# Tuning a minibinder against a Streptomyces DUF6409 protein

The target is a DUF6409 family protein from an unclassified Streptomyces, and the sequence here may represent just one domain.

Target sequence: MTSPASASATKLLPIGTVIRVRIAKGLSTRVGKAVILSHIDPTDPKSSYGVWFYPAGDAKAGQGGTVTLVFRKEITRVHGALDDLSERTLRHIDRGLRDFGPSHPVRITASSLRLRKRHARLSGI

The site combines hydrophobic strand residues, including Ile23, Ala24, Val67 and Leu69, with loops carrying Ile40, Phe71 and Phe100. The target also offers polar groups at Asp41, Asp44, Ser48, Lys73 and Glu74.

The starting minibinder has 81 residues: SMEASLKALLKLIKDVLKKSKDPELNKNLKKLIKMVKDMIKELKKGRSVKKMMKELKKTAKDSLEGIPMAREILVMIKFHN

Modelled complex:
């Protein structure tokens, strides 16, 4: 009842939530973690999410990942918020988003998440 | 540029339409093609497409949600337009 139900149809997961996903791509499936960067339709609790996705195994390499869209049915587990992301991972995400303009919403969101993580570390929160 | 981004989007939608055998998806993809073509025409006239972009985003979300073969269309509309 927990993993699929934690992505419940009753409300959207917050920006910055870390999720585990299984993404269909053609005939194959990609498994990994993602960070929620946007709500595609914030008025629809069943809306899909804009995410930074990094495939399983990339955490060891310290690189990889891309912006993509995740449908609710593709979420297999909800992890904690920023506590489950290292500052190193957030730096990689910020670096990977440099192809977008500096005022693009996903860049603003990623910068905000990075600042929130640093603030939590420095403040012991 | 916006025009170049819309032309890339148009090609992507046409590519998915070419592969799809789902009549309902095909109907929705053809509607999106017309909307993007109209936007390109407006841009060539030097007109704003801001309102048309909002309509495109809503129509694409409503018609393509949950369809994996259309994922990259939604990604381009949301993040790379």
């Amino acid at each position: 009842m927990t993993s699929p139900a934690s992505a419940s149809a009753t409300k959207l997961l917050p920006i910055g939530t870390v999720i585990r996903v299984r993404i269909a791509k053609g005939l194959s499936t990609r498994v990994g973690k993602a960070v929620i960067l946007s709500h595609i339709d914030p008025t629809d609790p069943k809306s899909s999410y804009g995410v930074w996705f990094y495939p399983a195994g990339d955490a060891k390499a310290g690189q990889g990942g891309t912006v993509t869209l995740v449908f609710r049915k593709e979420i297999t587990r909800v992890h904690g918020a920023l506590d489950d992301l290292s500052e190193r991972t957030l730096r990689h995400i910020d670096r990977g988003l440099r192809d977008f303009g500096p005022s693009h919403p996903v860049r603003i969101t990623a910068s905000s998440l990075r600042l929130r993580k640093r603030h939590a570390r420095l403040s012991g929160i | 540029s916006m025009e170049a981004s819309l032309k890339a989007l148009l090609k992507l939608i046409k590519d998915v339409l070419k592969k799809s055998k789902d009549p309902e998806l095909n109907k929705n993809l053809k509607k999106l093609i017309k909307m993007v073509k109209d936007m390109i025409k407006e841009l060539k006239k030097g007109r704003s497409v801001k309102k048309m972009m909002k309509e495109l985003k809503k129509t694409a979300k409503d018609s393509l949600e949950g369809i994996p073969m259309a994922r990259e269309i939604l990604v381009m509309i949301k993040f790379h337009n």

All structures and binding outcomes here come from computation, not from measurement. Each design mutates the incumbent, the best binder so far, and is compared with it.

## Design 1: Arg71Ala and Leu74Phe

What happens when binder helix 4 trades an arginine for alanine and a leucine for phenylalanine?

Prediction: Arg71Ala with Leu74Phe ranks far lower. In the incumbent, Arg71 lies against target Ile23 and Phe71, hydrogen-bonds to the backbone of Ala24 and Leu69, and forms a salt bridge with Glu74. Binder Leu74 rests on target Leu69 and Phe71. The variant has no reliable placement. Alanine cannot supply arginine's polar bonds, though the bulkier phenylalanine may also contribute.

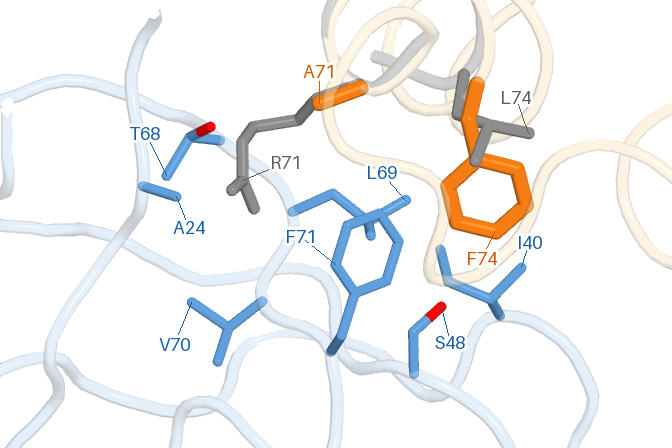
Arg71Ala and Leu74Phe overlaid on the incumbent's pose, with old side chains gray, new ones orange, and target residues including Ala24, Leu69 and Phe71 blue. Here and below, any dashes link polar atoms that lie close in one sampled model; only those that persist from model to model count as bonds in the text.

## Design 2: Ile67Met and Arg71Glu

How does the binder respond to a loop methionine and a reversed charge at position 71?

Prediction: Ile67Met with Arg71Glu is predicted to bind much worse. Binder Ile67 only grazes target Phe71, so the charge reversal is the likelier cause: glutamate could repel target Glu74, which arginine attracts. No trustworthy complex emerges to confirm this.

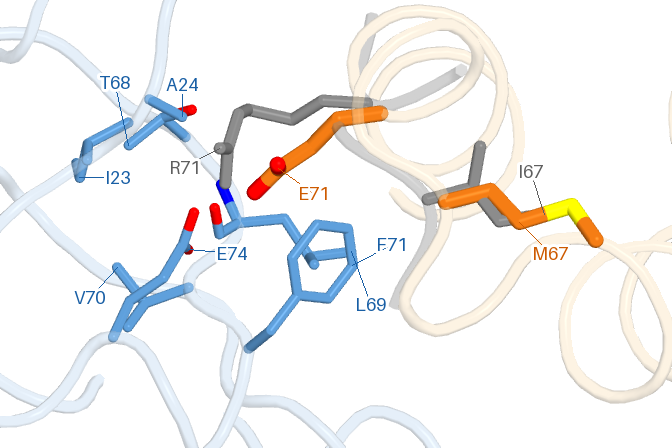
Ile67Met and Arg71Glu overlaid near target Ile23, Phe71 and Glu74.

## Design 3: Lys61Arg and Ile67Pro

What follows from swapping one basic residue for another in helix 3 and putting proline in the adjoining loop?

Prediction: Lys61Arg and Ile67Pro make the modelled interaction much weaker. Binder Lys61 forms salt bridges with target Asp41 and Asp44, whereas arginine pairs only with Asp41. Proline, like isoleucine, just brushes target Phe71. The lost bridge or a stiffened loop could be responsible.

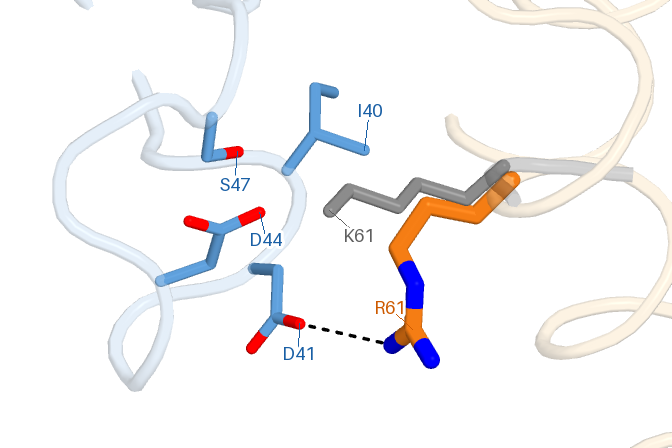
Lys61Arg beside target Ile40, Asp41 and Asp44.

## Design 4: Ile67Asn and Arg71Asn

How does asparagine fare at binder positions 67 and 71?

Prediction: Ile67Asn with Arg71Asn ranks much lower. The binder's placement becomes uncertain. Asparagine can donate hydrogen bonds, but it is uncharged and probably too short to span the target backbone and Glu74 as arginine does. Binder Ile67 has little contact to lose.

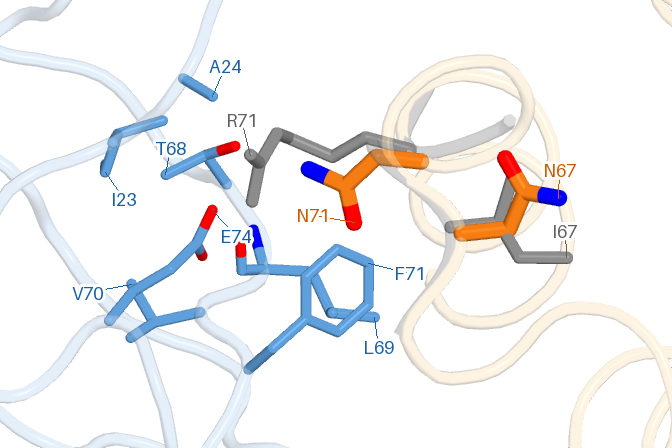
Ile67Asn and Arg71Asn superimposed near target Ala24, Leu69 and Glu74.

## Design 5: Arg71Gln and Val75Leu

What about a longer amide at position 71, with leucine a helical turn away?

Prediction: For Arg71Gln with Val75Leu, the predicted effect is strongly negative. Binder Val75 normally sits against target Thr68 and Leu69, but this variant finds no dependable arrangement. Glutamine still lacks the charge to pair with target Glu74, and leucine may alter the neighbouring fit.

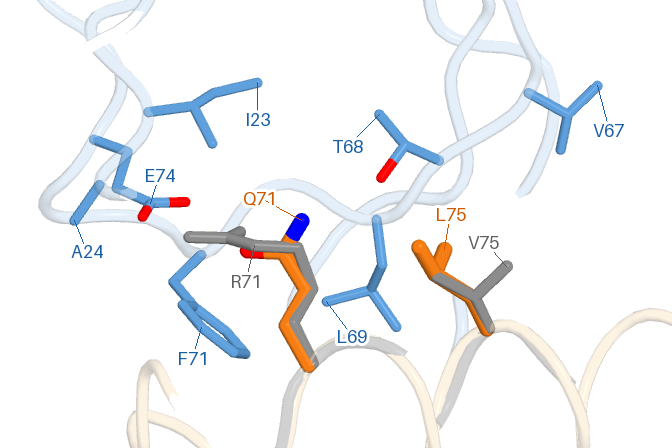
Arg71Gln and Val75Leu overlaid near target Thr68, Leu69 and Glu74.

## Design 6: Leu74Asn and Phe79Lys

How does the site receive polar side chains in place of hydrophobic ones on helix 4?

Prediction: Leu74Asn and Phe79Lys are predicted to diminish binding sharply. The incumbent's Phe79 nestles among target Gly50, Val67, Phe100 and Val106, while its Leu74 covers target Leu69 and Phe71. The new contacts cannot be read reliably, but burying polar groups against these greasy surfaces is probably costly.

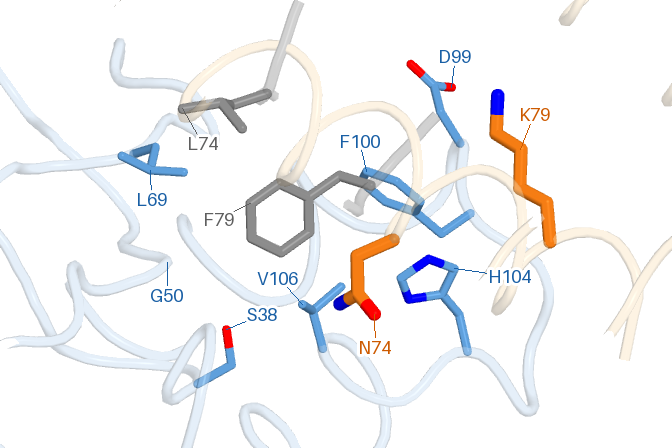
Leu74Asn and Phe79Lys superimposed near target Leu69, Phe100 and Val106.

## Design 7: Arg71Glu and Val75Ile

What does glutamate at position 71 do alongside a slightly larger branched residue at 75?

Prediction: Arg71Glu with Val75Ile ranks far below the incumbent. No convincing docking results. Isoleucine adds just one carbon where valine meets target Thr68 and Leu69, so suspicion falls mainly on replacing arginine with an acid near target Glu74.

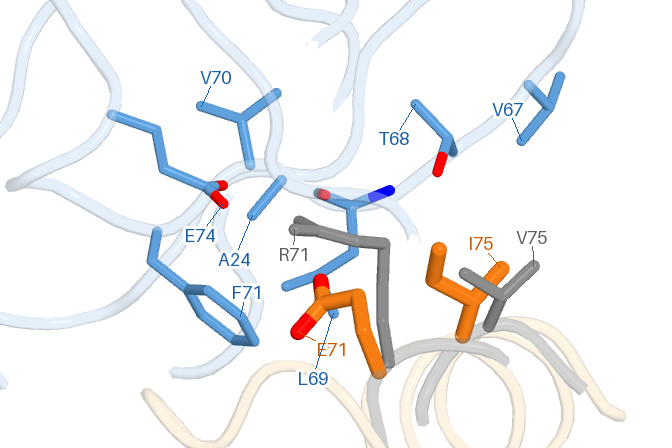
Arg71Glu and Val75Ile overlaid near target Thr68, Phe71 and Glu74.

## Design 8: Lys61Arg and Lys78Ile

What if one interface lysine becomes arginine and another becomes isoleucine?

Prediction: Lys61Arg with Lys78Ile ranks about the same, and the incumbent stays. Binder Arg61 gives up the salt bridges to target Asp41 and Asp44 and leans on Ile40. Binder Ile78 touches target Ile40 as lysine does, and binder Phe79 gains contact with target Leu69. Added nonpolar packing may offset the lost charge pairing.

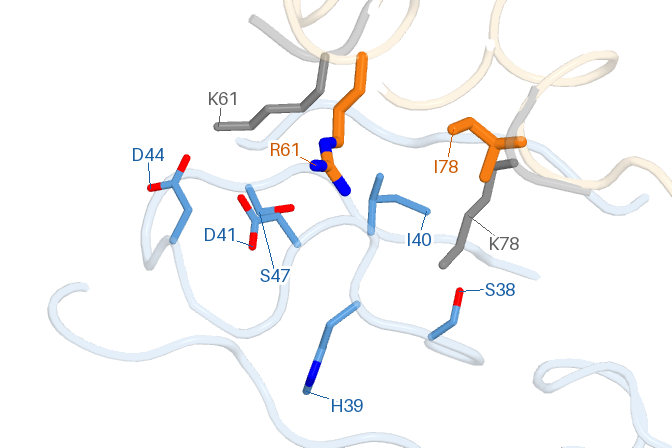
Lys61Arg and Lys78Ile with target Ile40, Asp41 and Asp44.

## Design 9: Lys61Arg and Glu65Met

How does the same arginine fare with methionine at loop position 65?

Prediction: Lys61Arg with Glu65Met is predicted to bind far worse. Binder Glu65 hydrogen-bonds to the side chain and backbone of target Ser48, a role methionine fills poorly. The variant's pose is unresolved. Since Lys61Arg is tolerated in design 8, losing glutamate is a plausible cause, although the accompanying mutations differ.

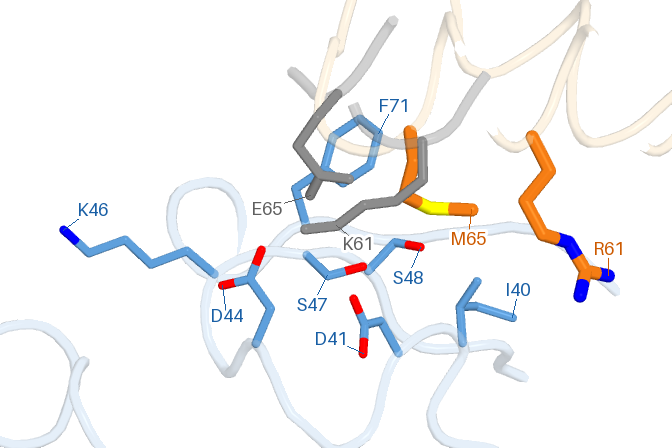
Lys61Arg and Glu65Met near target Asp41, Asp44 and Ser48.

## Design 10: Gly66Ala and Val75Leu

What comes of adding one carbon each at binder positions 66 and 75?

Prediction: With Gly66Ala and Val75Leu, the modelled interaction gets much weaker. The backbone hydrogen bond from binder Gly66 to target Lys73 disappears, leaving alanine skimming Lys73 and Phe71. Binder Leu75 keeps valine's partners and adds target Val67, while binder Phe79 and Asn81 settle against target His104. Extra contacts do not compensate, perhaps because the loop needs glycine's backbone freedom.

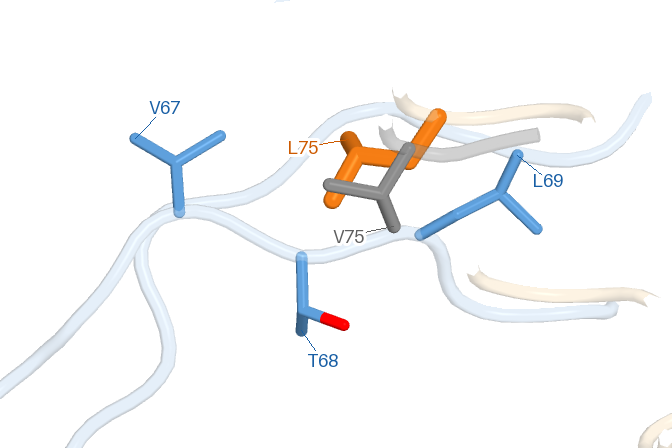
Val75Leu beside target Val67, Thr68 and Leu69.

## Design 11: Glu3Ile and Lys78Phe

What happens when charged residues in helices 1 and 4 turn hydrophobic?

Prediction: Glu3Ile with Lys78Phe ranks far higher, and both mutations enter the new incumbent. Binder position 3 has no lasting target contact before or after. Phe78 keeps lysine's partner, target Ile40, which binder Phe79 now also reaches. An aromatic ring plausibly covers that nonpolar side chain better, though an indirect contribution from Glu3Ile remains possible. The gain comes despite binder Glu65 now lying near the like-charged target Asp44.

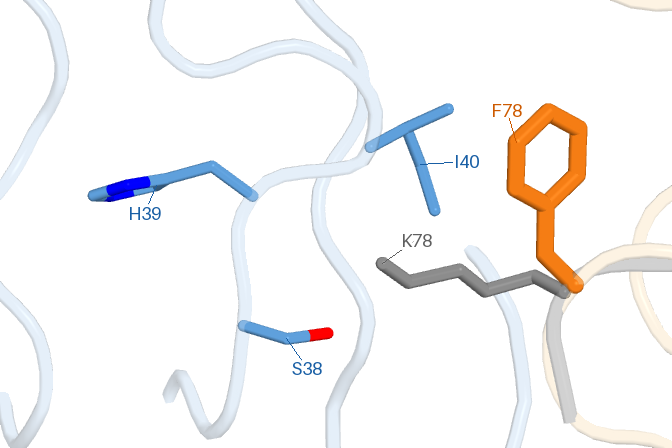
Lys78Phe beside target Ser38, His39 and Ile40.

## Design 12: Gly66Ser and Glu72Leu

How do serine in the loop and leucine in helix 4 affect this incumbent?

Prediction: Gly66Ser with Glu72Leu ranks lower. Like alanine, serine at binder position 66 loses the backbone hydrogen bond to target Lys73, again suggesting a preference for glycine. Leu72 drops glutamate's faint contact with target Thr68. Binder Glu65 no longer sits close to target Asp44, but any relief appears insufficient.

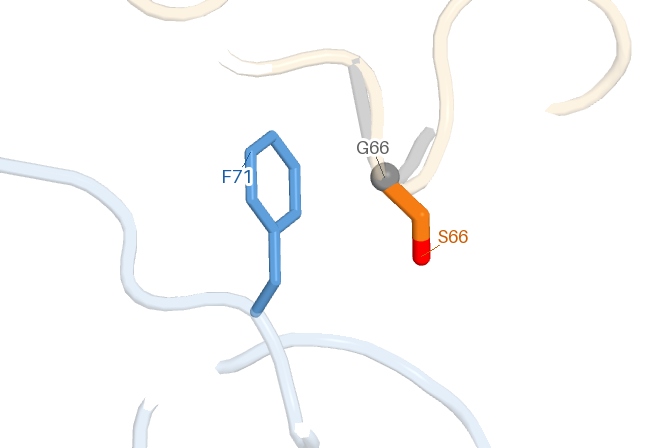
Gly66Ser beside target Phe71.

## Design 13: Glu65Tyr and Arg71Phe

What do aromatic rings do at binder positions 65 and 71?

Prediction: Glu65Tyr and Arg71Phe are predicted to diminish binding greatly. The complex cannot be placed with confidence. Phenylalanine might lie against target Ile23 and Phe71, but cannot reproduce arginine's hydrogen bonds or salt bridge. Tyrosine may also disrupt glutamate's hold on target Ser48.

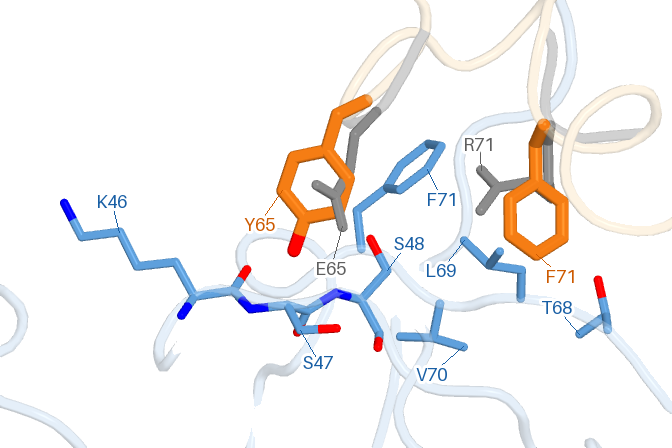
Glu65Tyr and Arg71Phe overlaid near target Ser48, Leu69 and Phe71.

## Design 14: Leu74Asp and Phe78Gly

How does helix 4 fare with an aspartate and a glycine?

Prediction: Leu74Asp with Phe78Gly has a large negative predicted effect. In the incumbent, Leu74 meets target Phe71 and binder Phe78 meets target Ile40; the variant has no credible pose. Aspartate would bring charge to a nonpolar contact, while glycine removes the ring and may loosen the helix.

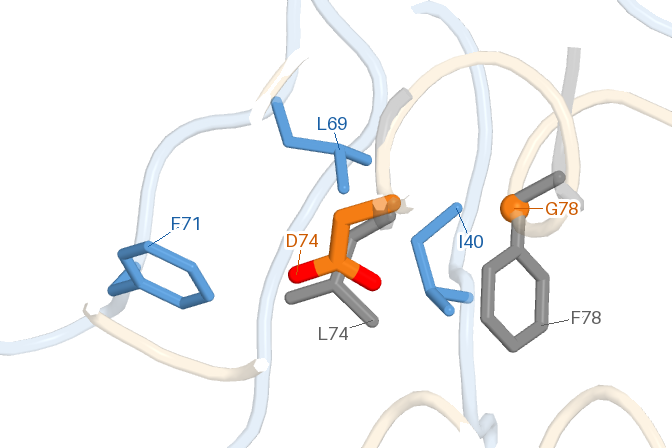
Leu74Asp and Phe78Gly with target Ile40, Leu69 and Phe71.

## Design 15: Pro68Glu and Phe79Met

What if flexible side chains replace the rings near either end of helix 4?

Prediction: Pro68Glu with Phe79Met ranks much lower. Binder Pro68 rests on target Ala24, and binder Phe79 occupies the patch around target Val67 and Phe100. The variant's contacts are uncertain. Methionine is hydrophobic but may lack the necessary shape, or proline may be needed to set the helix's start.

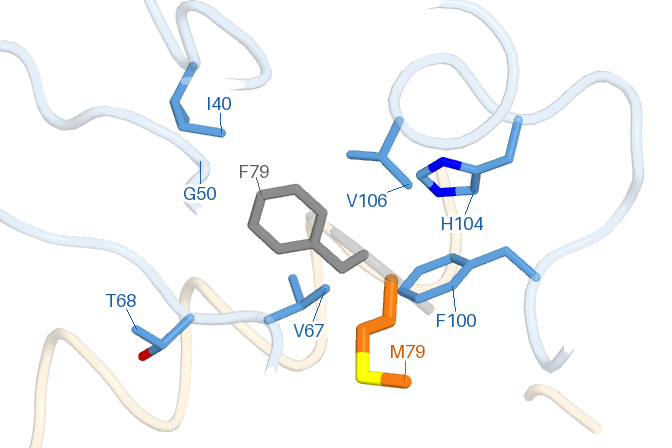
Phe79Met among target Val67, Phe100 and Val106.

## Design 16: Ser5Glu and His80Met

What follows from glutamate in helix 1 and methionine in the binder's tail?

Prediction: Ser5Glu with His80Met is predicted to bind better, and both mutations are carried forward. Neither Ser5 nor His80 steadily touches the target in the incumbent, and Glu5 does not either. Met80 makes a backbone hydrogen bond to target His104, while binder Phe79 leaves target Ile40. Because the bond uses the backbone, methionine may help by repositioning the tail, though Ser5Glu could share the credit.

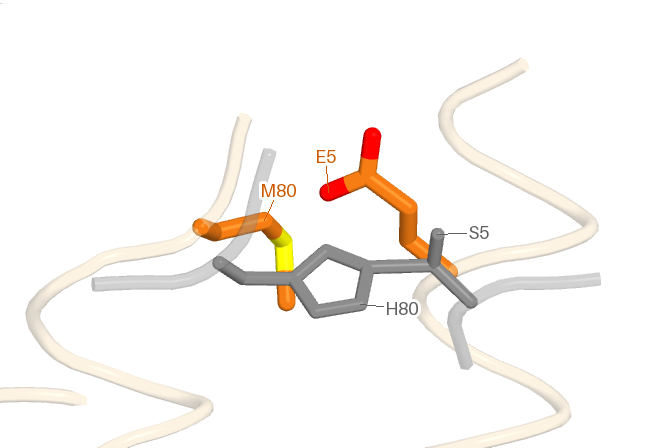
His80Met and Ser5Glu, with no target residue near enough to be drawn.

## Design 17: Glu65Lys and Arg71Lys

How does lysine perform at both position 65 and position 71?

Prediction: Glu65Lys and Arg71Lys leave the modelled interaction far weaker. Binder Lys65 bridges to target Asp44 but abandons Ser48, and binder Lys61 loses its own bridge to that aspartate. Binder Lys71 retains target Leu69, Phe71 and Glu74 but loses Ile23 and Ala24. Binder Pro68 also leaves target Ala24, and binder Asp62 approaches the like-charged target Asp41. Charge pairing alone seems unable to replace the original network.

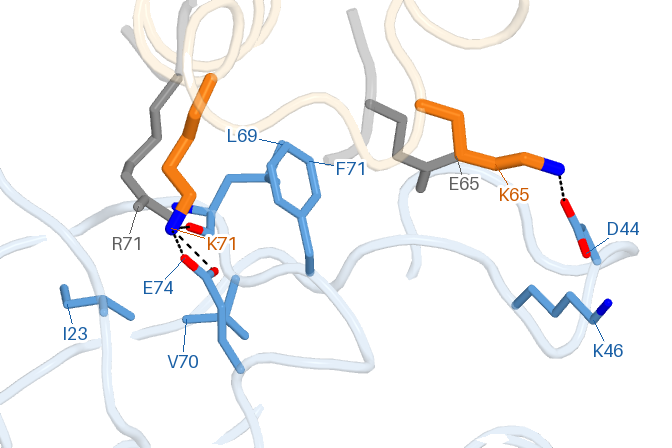
Glu65Lys and Arg71Lys with target Asp44, Leu69, Phe71 and Glu74.

## Design 18: Glu65Tyr and Phe78Trp

What results from tyrosine in the loop and a larger ring at position 78?

Prediction: Glu65Tyr with Phe78Trp ranks far lower. Binder Tyr65 hydrogen-bonds to the backbone of target Lys46 instead of Ser48, and binder Lys61 loses its bridge to target Asp44. Trp78 still lies against target Ile40, so the contacts point toward the loop mutation, without excluding a cost from tryptophan's bulk.

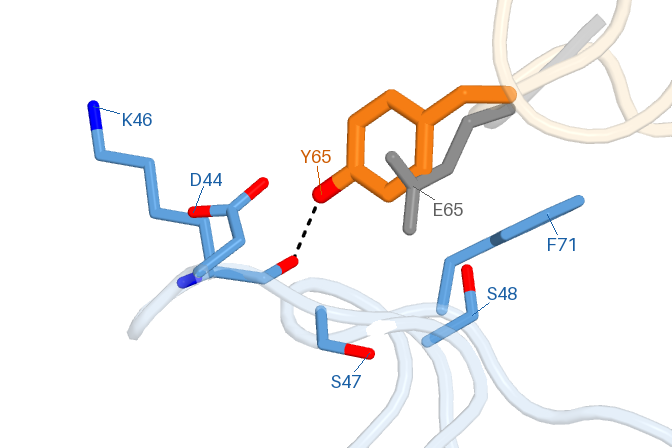
Glu65Tyr near target Asp44, Lys46 and Ser48.

## Design 19: Lys61Phe and Phe79Arg

What happens when a basic position turns aromatic and an aromatic position turns basic?

Prediction: Lys61Phe with Phe79Arg is predicted to bind much worse. No well-defined complex appears. Phenylalanine cannot keep lysine's salt bridge to target Asp44, and arginine would carry charge into the patch around target Val67 and Phe100. Either mismatch could explain the result.

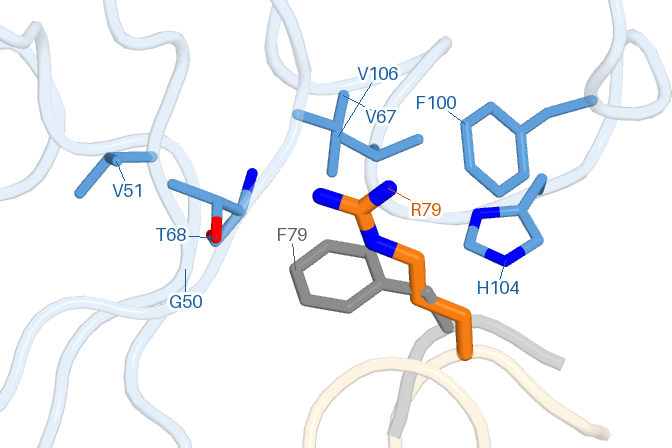
Phe79Arg overlaid near target Val67, Phe100 and Val106.

## What this target wants from a binder

Design 16 is the overall best. It carries Glu3Ile, Ser5Glu, Lys78Phe and His80Met, ranks far higher than the start, and has a confidently predicted interface.

Final sequence: SMIAELKALLKLIKDVLKKSKDPELNKNLKKLIKMVKDMIKELKKGRSVKKMMKELKKTAKDSLEGIPMAREILVMIFFMN

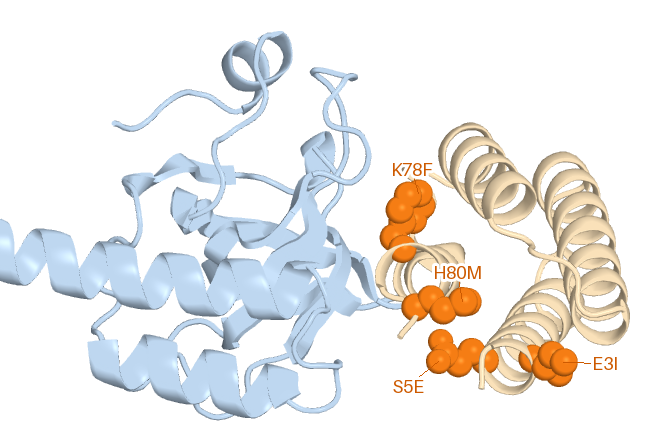
The final complex, with the target pale blue, the binder pale orange and side chains that differ from the start as orange spheres.

Because mutations come in pairs, each positional preference is an inference. The predictions favor arginine at binder position 71, where it combines packing, hydrogen bonds to the target backbone and a salt bridge to target Glu74. Every design replacing it, even with lysine, ranks far lower.

Around it, they favor a nonpolar face on helix 4: Pro68 against target Ala24, Leu74 against target Phe71, Val75 against target Thr68 and Leu69, Phe78 against target Ile40, and Phe79 among target Gly50, Val67, Phe100 and Val106.

At the edges, they favor Lys61 paired with target Asp44, Glu65 bonded to target Ser48, and backbone hydrogen bonds from Gly66 to target Lys73 and from Met80 to target His104. The predictions argue against polar or charged residues at binder positions 74 and 79, against adding a side chain at 66, and against trading the hydrogen bonds of Glu65 for new contacts nearby.